# Side-chain replacements in a minibinder against a bacterial EVE domain-containing protein

The surface that the binder covered on this bacterial EVE domain-containing protein consisted mostly of loops, with small contributions from a helix and a strand. It included an acidic patch containing tryptophans, a polar stretch at the start of the helix, a lysine-bearing loop and an arginine near the end of the chain. The binder, 68 residues long, met it with an N-terminal loop and two helices.

Target sequence: MNYWLFKSEPGAWSWDDQVKEGERGAEWDGVRNHQAGNNMKAMKIGDKGFFYHSVNEKQIMGIVEVCKLWYLDPSDPKGKFGMVDVRAIEPFPKPVTLADVKADERLMELSLVTNSRLSVQPVDTNSWKIICRMGGIKV

Starting binder sequence: PYRIRTYLQKLEDSHRRLVEDGEQFDKLMAELIANGGKMSAEKREELINTIMNIIDDIEDIIILLKQQ

A model of the two together, with the target as the first chain:
């Protein structure tokens, strides 16, 4: 199982919006970064990810699960970029902020800290567990 | 699922991506120059991907402009 982090602007697509989609999940469309696109190609059904609110909030809201593998994003007129589907599986009892992450020396190597432009990124298992505990999730 | 985006929203998004990718490009080039032009395979791939992202952002803007 691999772990990921997905960035969303809450004004465009919030955690609450994702929860409302229920078990069917929703497409993670609009990714136009090659590194993020390649990360999505590496995903497997059942992989988990943090749902991160960017822009003003800068905090992890909950956990999603990959429920449909990579396929072309029809909103890309060039037919280059794709998307996966994810569904909300668990909210964080306590959202974990970017500031909380930056304050923990064990998390300094995460792309969330080092590469603010990478909207879909891998999270190593140890960092996943640390962040989950910070947010009140049993691991 | 379907977030309806207007022409203006798409143009603003493509422009924002181009600015961000340009900043990443500047960062990577500055690092390369500071290291005497030396680059690891990992950094070379990152720089190439950044350049590819810039090209895609420009193409998206061109496509949007042609649809007007």
């Amino acid at each position: 199982m691999n772990y990921w982090l997905f960035k969303s602007e809450p004004g465009a697509w919030s955690w609450d919006d994702q929860v409302k989609e229920g078990e069917r999940g929703a497409e993670w469309d609009g990714v136009r970064n090659h590194q993020a696109g390649n990360n999505m190609k590496a995903m497997k059904i059942g992989d988990k990810g943090f749902f991160y609110h960017s822009v003003n909030e800068k905090q992890i809201m909950g956990i999603v699960e990959v429920c449909k593998l990579w396929y072309l994003d029809p909103s890309d007129p060039k037919g280059k970029f794709g998307m996966v589907d994810v569904r909300a599986i668990e909210p964080f009892p306590k959202p974990v902020t970017l500031a909380d992450v930056k304050a923990d020396e064990r998390l300094m190597e995460l792309s969330l800290v080092t590469n603010s432009r990478l909207s879909v990124q891998p999270v190593d298992t140890n960092s996943w567990k640390i962040i989950c505990r910070m947010g009140g999730i049993k691991v | 699922p379907y977030r309806i985006r207007t022409y203006l929203q798409k143009l603003e998004d493509s422009h924002r991506r181009l600015v961000e990718d340009g900043e990443q490009f500047d960062k990577l080039m500055a690092e390369l120059i500071a290291n005497g032009g030396k680059m690891s395979a990992e950094k070379r791939e990152e720089l190439i991907n950044t350049i590819m992202n810039i090209i895609d952002d420009i193409e998206d803007i061109i496509i949007l402009l042609k649809q007007q």

All structures and outcomes were computed rather than measured, so every statement about binding is a prediction. Each variant was compared with its parent, the best design up to that point. Residues belong to the binder unless identified as the target's.

1. N49L greatly improved predicted affinity for the target. The asparagine, in helix 2, had only grazed target H34, whereas the leucine rested against target Q35. A nonpolar side chain plausibly covered the methylene groups of that glutamine better than a small amide could. The gain came although R16 lost its salt bridge to target E9 and E20 its backbone hydrogen bond to target R117. This variant became the parent.

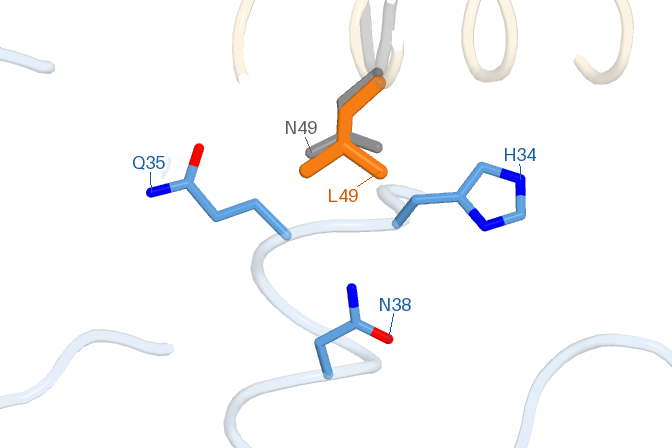
N49L beside target H34, Q35 and N38, with the old side chain in gray, the new one in orange and target residues in blue. Each close-up shows one of several predicted models, with close polar atoms joined by dashes; the description keeps to bonds found in a majority of the models.

2. The predicted effect of Y2H on binding was negligible. The tyrosine, in the N-terminal loop, had hydrogen-bonded through its backbone to target D29. The histidine instead lay against target E27 and bonded to it through both backbone and side chain. One attachment to the acidic patch seemed to have been exchanged for another of similar worth, and the parent was kept.

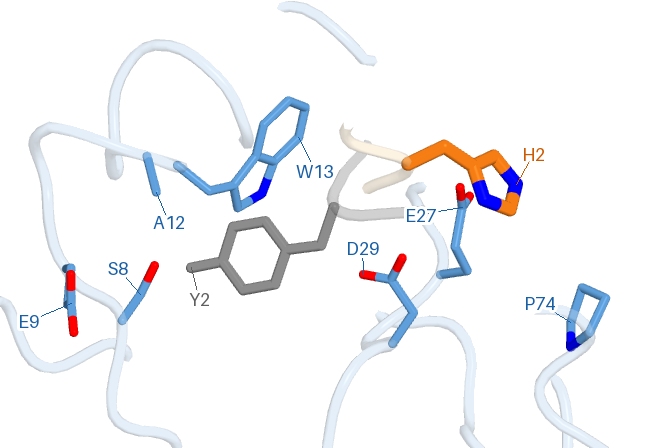
Y2H with nearby target residues, including W13, E27 and D29.

3. The L49T replacement was predicted to hurt binding. Threonine still contacted target Q35, as leucine had, and E20 regained its backbone hydrogen bond to target R117, so the contacts alone did not explain the decline. The shorter, more polar side chain may have buried less surface. Leucine was retained.

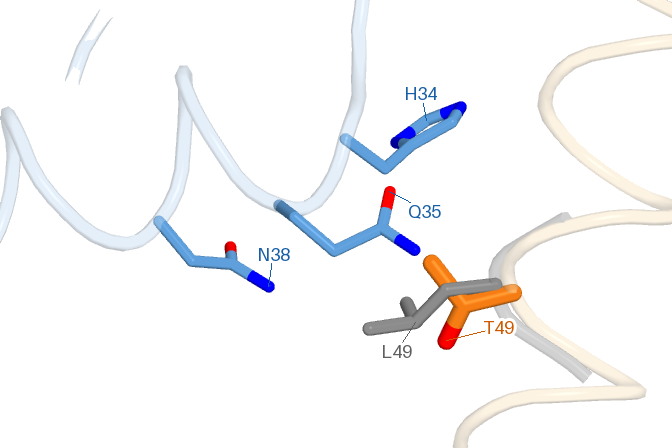
L49T beside target H34, Q35 and N38.

4. E59Y left predicted affinity about where it was. The glutamate in helix 2 had formed salt bridges with target K78 and K80, while the tyrosine merely leaned on the first of these lysines. D56 gained packing against both but lost its backbone hydrogen bond to target K78. The added packing may have offset the lost charge pairs, and the parent stayed unchanged.

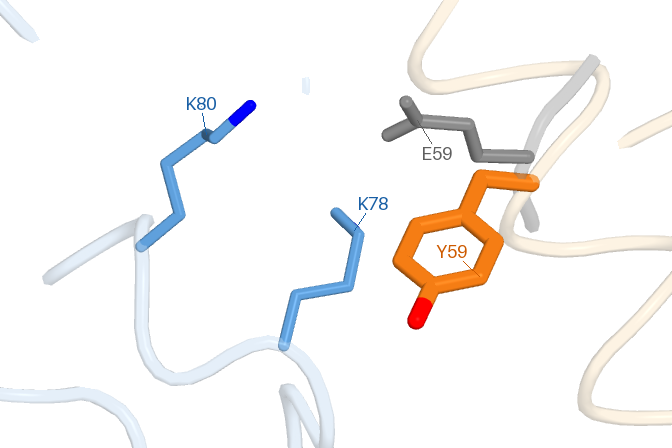
E59Y beside target K78 and K80.

5. The combined effect of Y2S, D56H and I63D on predicted binding was strongly unfavorable, and the binder could not be placed reliably on the target. In the parent, D56 of helix 2 had hydrogen-bonded to target H34, paired with target K78 and K80, and touched target F81. I63 had rested on target P77 and K78, and the Y2 backbone had bonded to target D29. Removing so well-connected an aspartate was a plausible cause, but its share could not be separated from the other two. None was kept.

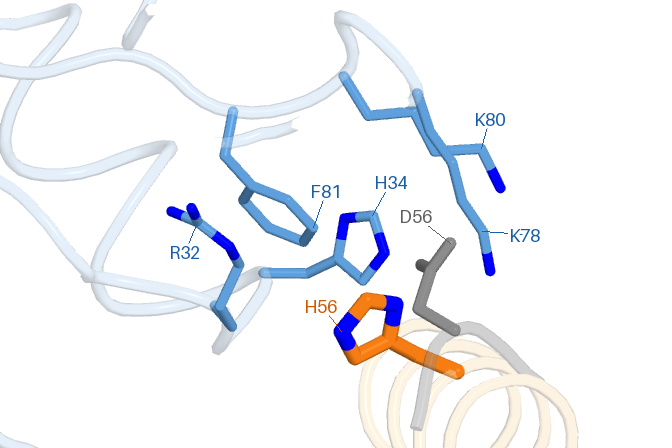
D56H among target R32, H34, K78, K80 and F81.

6. P1A with N53A was predicted to hurt binding severely, and no dependable model of the complex emerged. P1 had lain against target W13, while N53 in helix 2 had fitted against target N33 and H34 and hydrogen-bonded to the latter's backbone. Alanine offered neither the proline ring nor the amide, and either loss could have been responsible. The parent was retained.

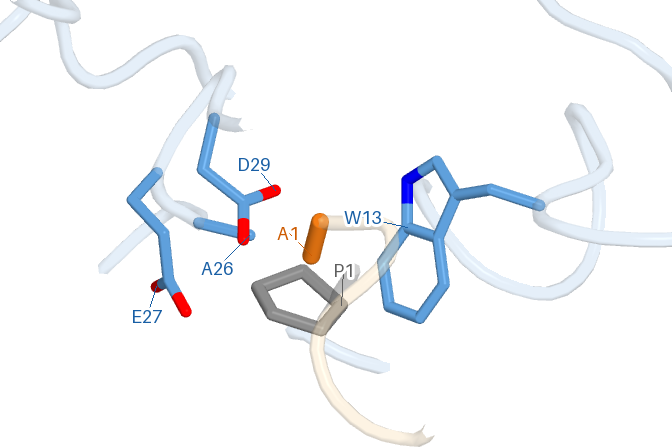
P1A near target W13, A26, E27 and D29.

7. Q24A, D57L and E59Q together weakened predicted affinity. Position 24 in helix 1 only brushed target R117 before and after, and position 57 in helix 2 had no lasting contact in either form. Q59 stayed against target K78 but lacked the salt bridges to target K78 and K80. Elsewhere, helix 1 gained salt bridges to target E9 and R117, but D13 approached the like-charged target E9 and R17 left target R32. Since E59Y had shed the same lysine pairings harmlessly, their loss was an incomplete explanation. The variant was discarded.

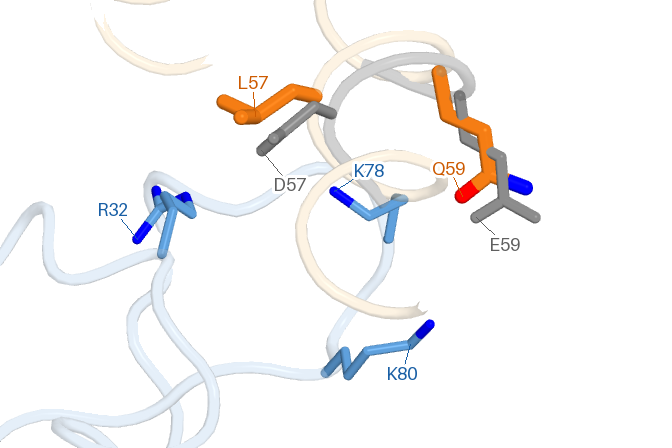
E59Q and D57L with target R32, K78 and K80.

8. The computed effect of N53D on binding was unfavorable. Aspartate preserved the asparagine's contacts with target N33 and H34 and added a hydrogen bond to the former. R16 regained its salt bridge to target E9, while E20 lost its packing against target R117. The cost of partly burying a charge may have outweighed the extra bonds, and N53 remained.

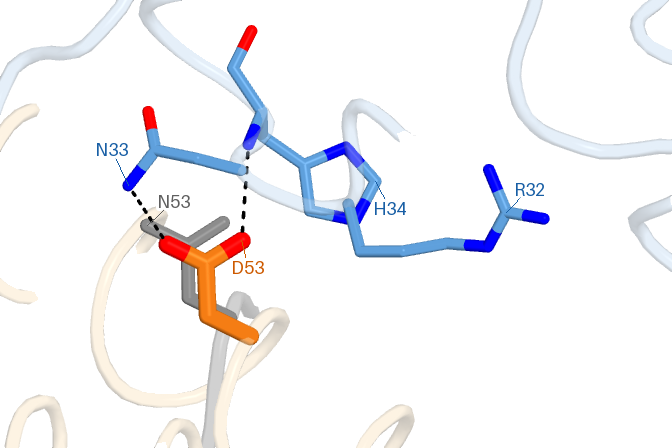
N53D beside target R32, N33 and H34.

9. The set R3F, R5N and E59W was predicted to hurt binding greatly. In the loop, position 3 lost its faint contact with target D29, and position 5 had no persistent partner before or after. W59 scarcely reached target K78, where glutamate had paired with both lysines. D56 also lost its backbone bond to target K78 and its contact with target F81, while new contacts formed with target H34, Q35 and T114. This suggested a shift of the whole binder, attributable to no single replacement. All three were dropped.

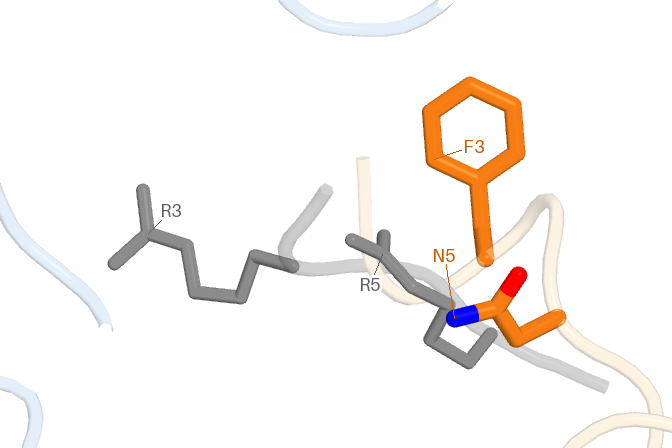
R3F and R5N, with the old binder superimposed on the new pose and no target residue near enough to draw.

10. N53S weakened predicted affinity. Serine kept the hydrogen bond to the backbone of target H34 but lost the close fit against target N33 and H34, although L49 now reached that histidine. Together with N53D, this suggested that the site preferred both the size and the neutrality of asparagine, which was retained.

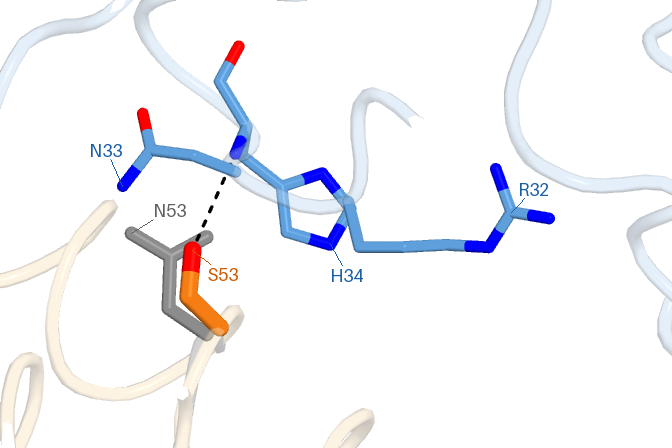
N53S beside target R32, N33 and H34.

11. The predicted effect of L8K on binding was favorable. Neither leucine nor lysine at this helix 1 position made a sustained contact with the target, so the contacts gave no explanation. Lysine may have suited an exposed position or been drawn to the acidic patch from a distance. This variant became the parent.

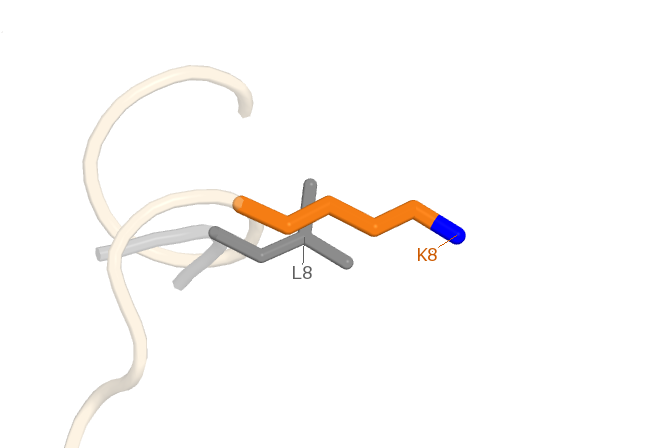
L8K, with no target residue near enough to draw.

12. Y2H, I4N and I55G together were predicted to help binding. H2 kept the tyrosine's backbone bond to target D29, but now lay against target G30 and hydrogen-bonded to its backbone. Positions 4 and 55, in the loop and helix 2, had no stable target partner before or after. R3 gained a salt bridge to target E27. At target K78, E59 lost its salt bridge and D56 traded a backbone bond for packing. Y2H alone had been neutral in an earlier parent, so the gain could not be assigned to it. All three were carried forward.

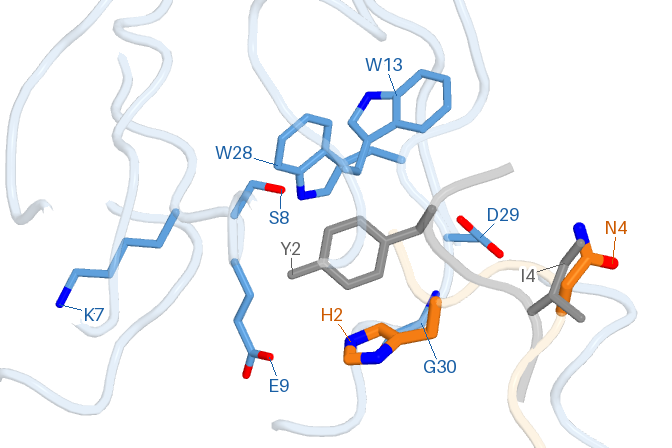
Y2H and I4N with target residues including W13, W28, D29 and G30.

13. H2T left predicted affinity essentially unchanged. Threonine retained the backbone bond to target D29 and the contact with target G30, while the side-chain hydrogen bond moved from that glycine to the aspartate. D13 also came near the like-charged target E9. The backbone bond, shared by all three residues, may explain why single exchanges among tyrosine, histidine and threonine mattered little. H2 was kept.

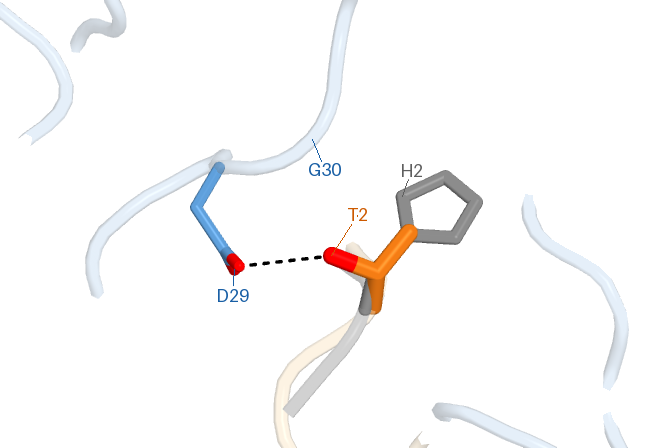
H2T beside target D29 and G30.

14. The joint effect of R5N and E20D on predicted binding was favorable. Position 5 gave up a salt bridge it had by then formed with target E9. In helix 1, D20 settled against target R117, which the longer glutamate had hardly touched. The loop also rearranged: P1 reached target S8, H2 moved from target G30 to target W13 and the backbone of target E27, and R3 lost its pairing with that glutamate. Either region could have supplied the gain, and both replacements entered the parent.

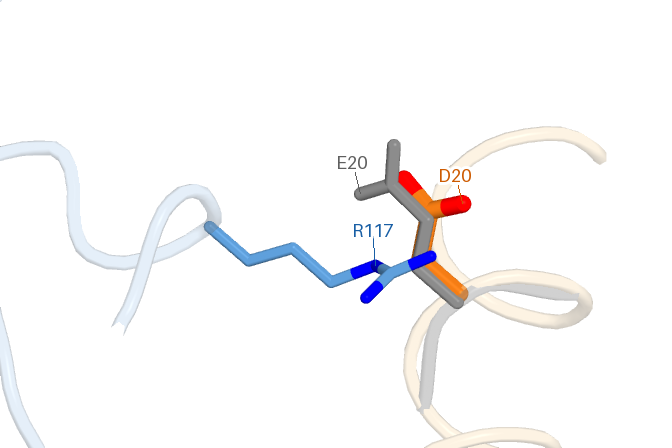
E20D beside target R117.

15. The R3F replacement was predicted to hurt binding severely. In this parent, the arginine formed a salt bridge with target E9. Phenylalanine instead lay on target G30 and bonded through its backbone to target D29. P1 lost contact with target S8 and W28, and H2 lost its bond to the backbone of target E27. The positive charge had probably helped to hold the whole loop on the acidic patch, and R3 was retained.

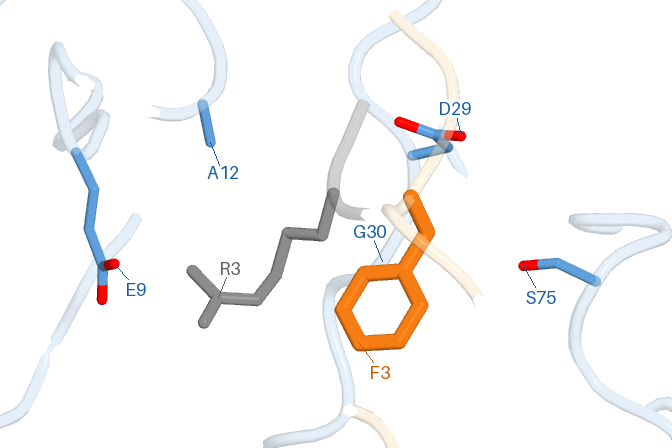
R3F with target residues including E9, D29 and G30.

16. P1H weakened predicted affinity. Proline had nestled among target S8, W13 and W28, of which histidine kept only W13, while adding a backbone bond to target D29. R3 lost its salt bridge to target E9, and E46 its contacts with target Q35. The compact, nonpolar proline ring appeared to fit the tryptophans better, and the parent was kept.

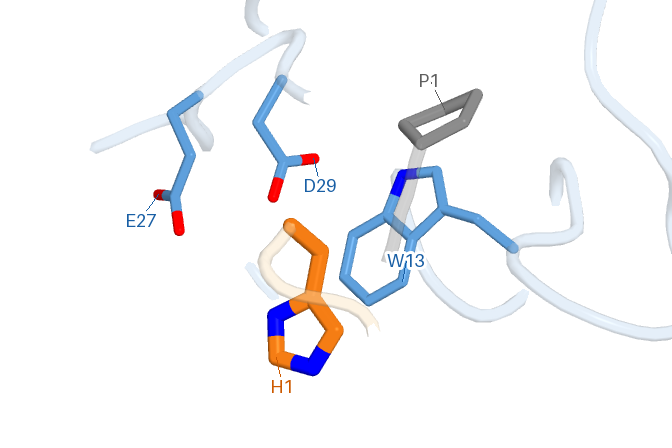
P1H near target W13, E27 and D29, with the old binder superimposed on the new pose.

The best design overall was variant 14, which carried Y2H, I4N, R5N, L8K, E20D, N49L and I55G. It was predicted to bind far better than the starting design, and its interface was modelled with confidence.

Final binder sequence: PHRNNTYKQKLEDSHRRLVDDGEQFDKLMAELIANGGKMSAEKREELILTIMNIGDDIEDIIILLKQQ

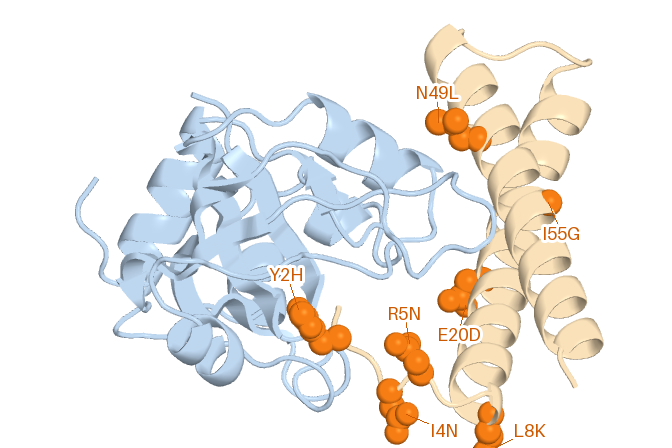
The final complex, with the target in pale blue, the binder in pale orange and side chains that differ from the start as orange spheres.

In helix 2, the predictions favored a nonpolar leucine at position 49 against target Q35 and a neutral asparagine at 53 against target N33 and H34. The favored designs also kept an acidic D56 between target H34, K78 and K80 and a hydrophobic I63 on target P77, although neither was tested alone. Position 59 tolerated tyrosine in place of its charge. In helix 1, the final model placed R16 at target E9 and the acidic D20 and E23 at target R117, and lysine was preferred to leucine at position 8 without any steady contact.

At the N-terminus, the predictions favored proline at position 1 against target W13 and W28 and arginine at 3 facing target E9, with more latitude at position 2. They argued against histidine at 1, phenylalanine at 3, small polar side chains at 49, and shortening the asparagine at 53 or making it acidic.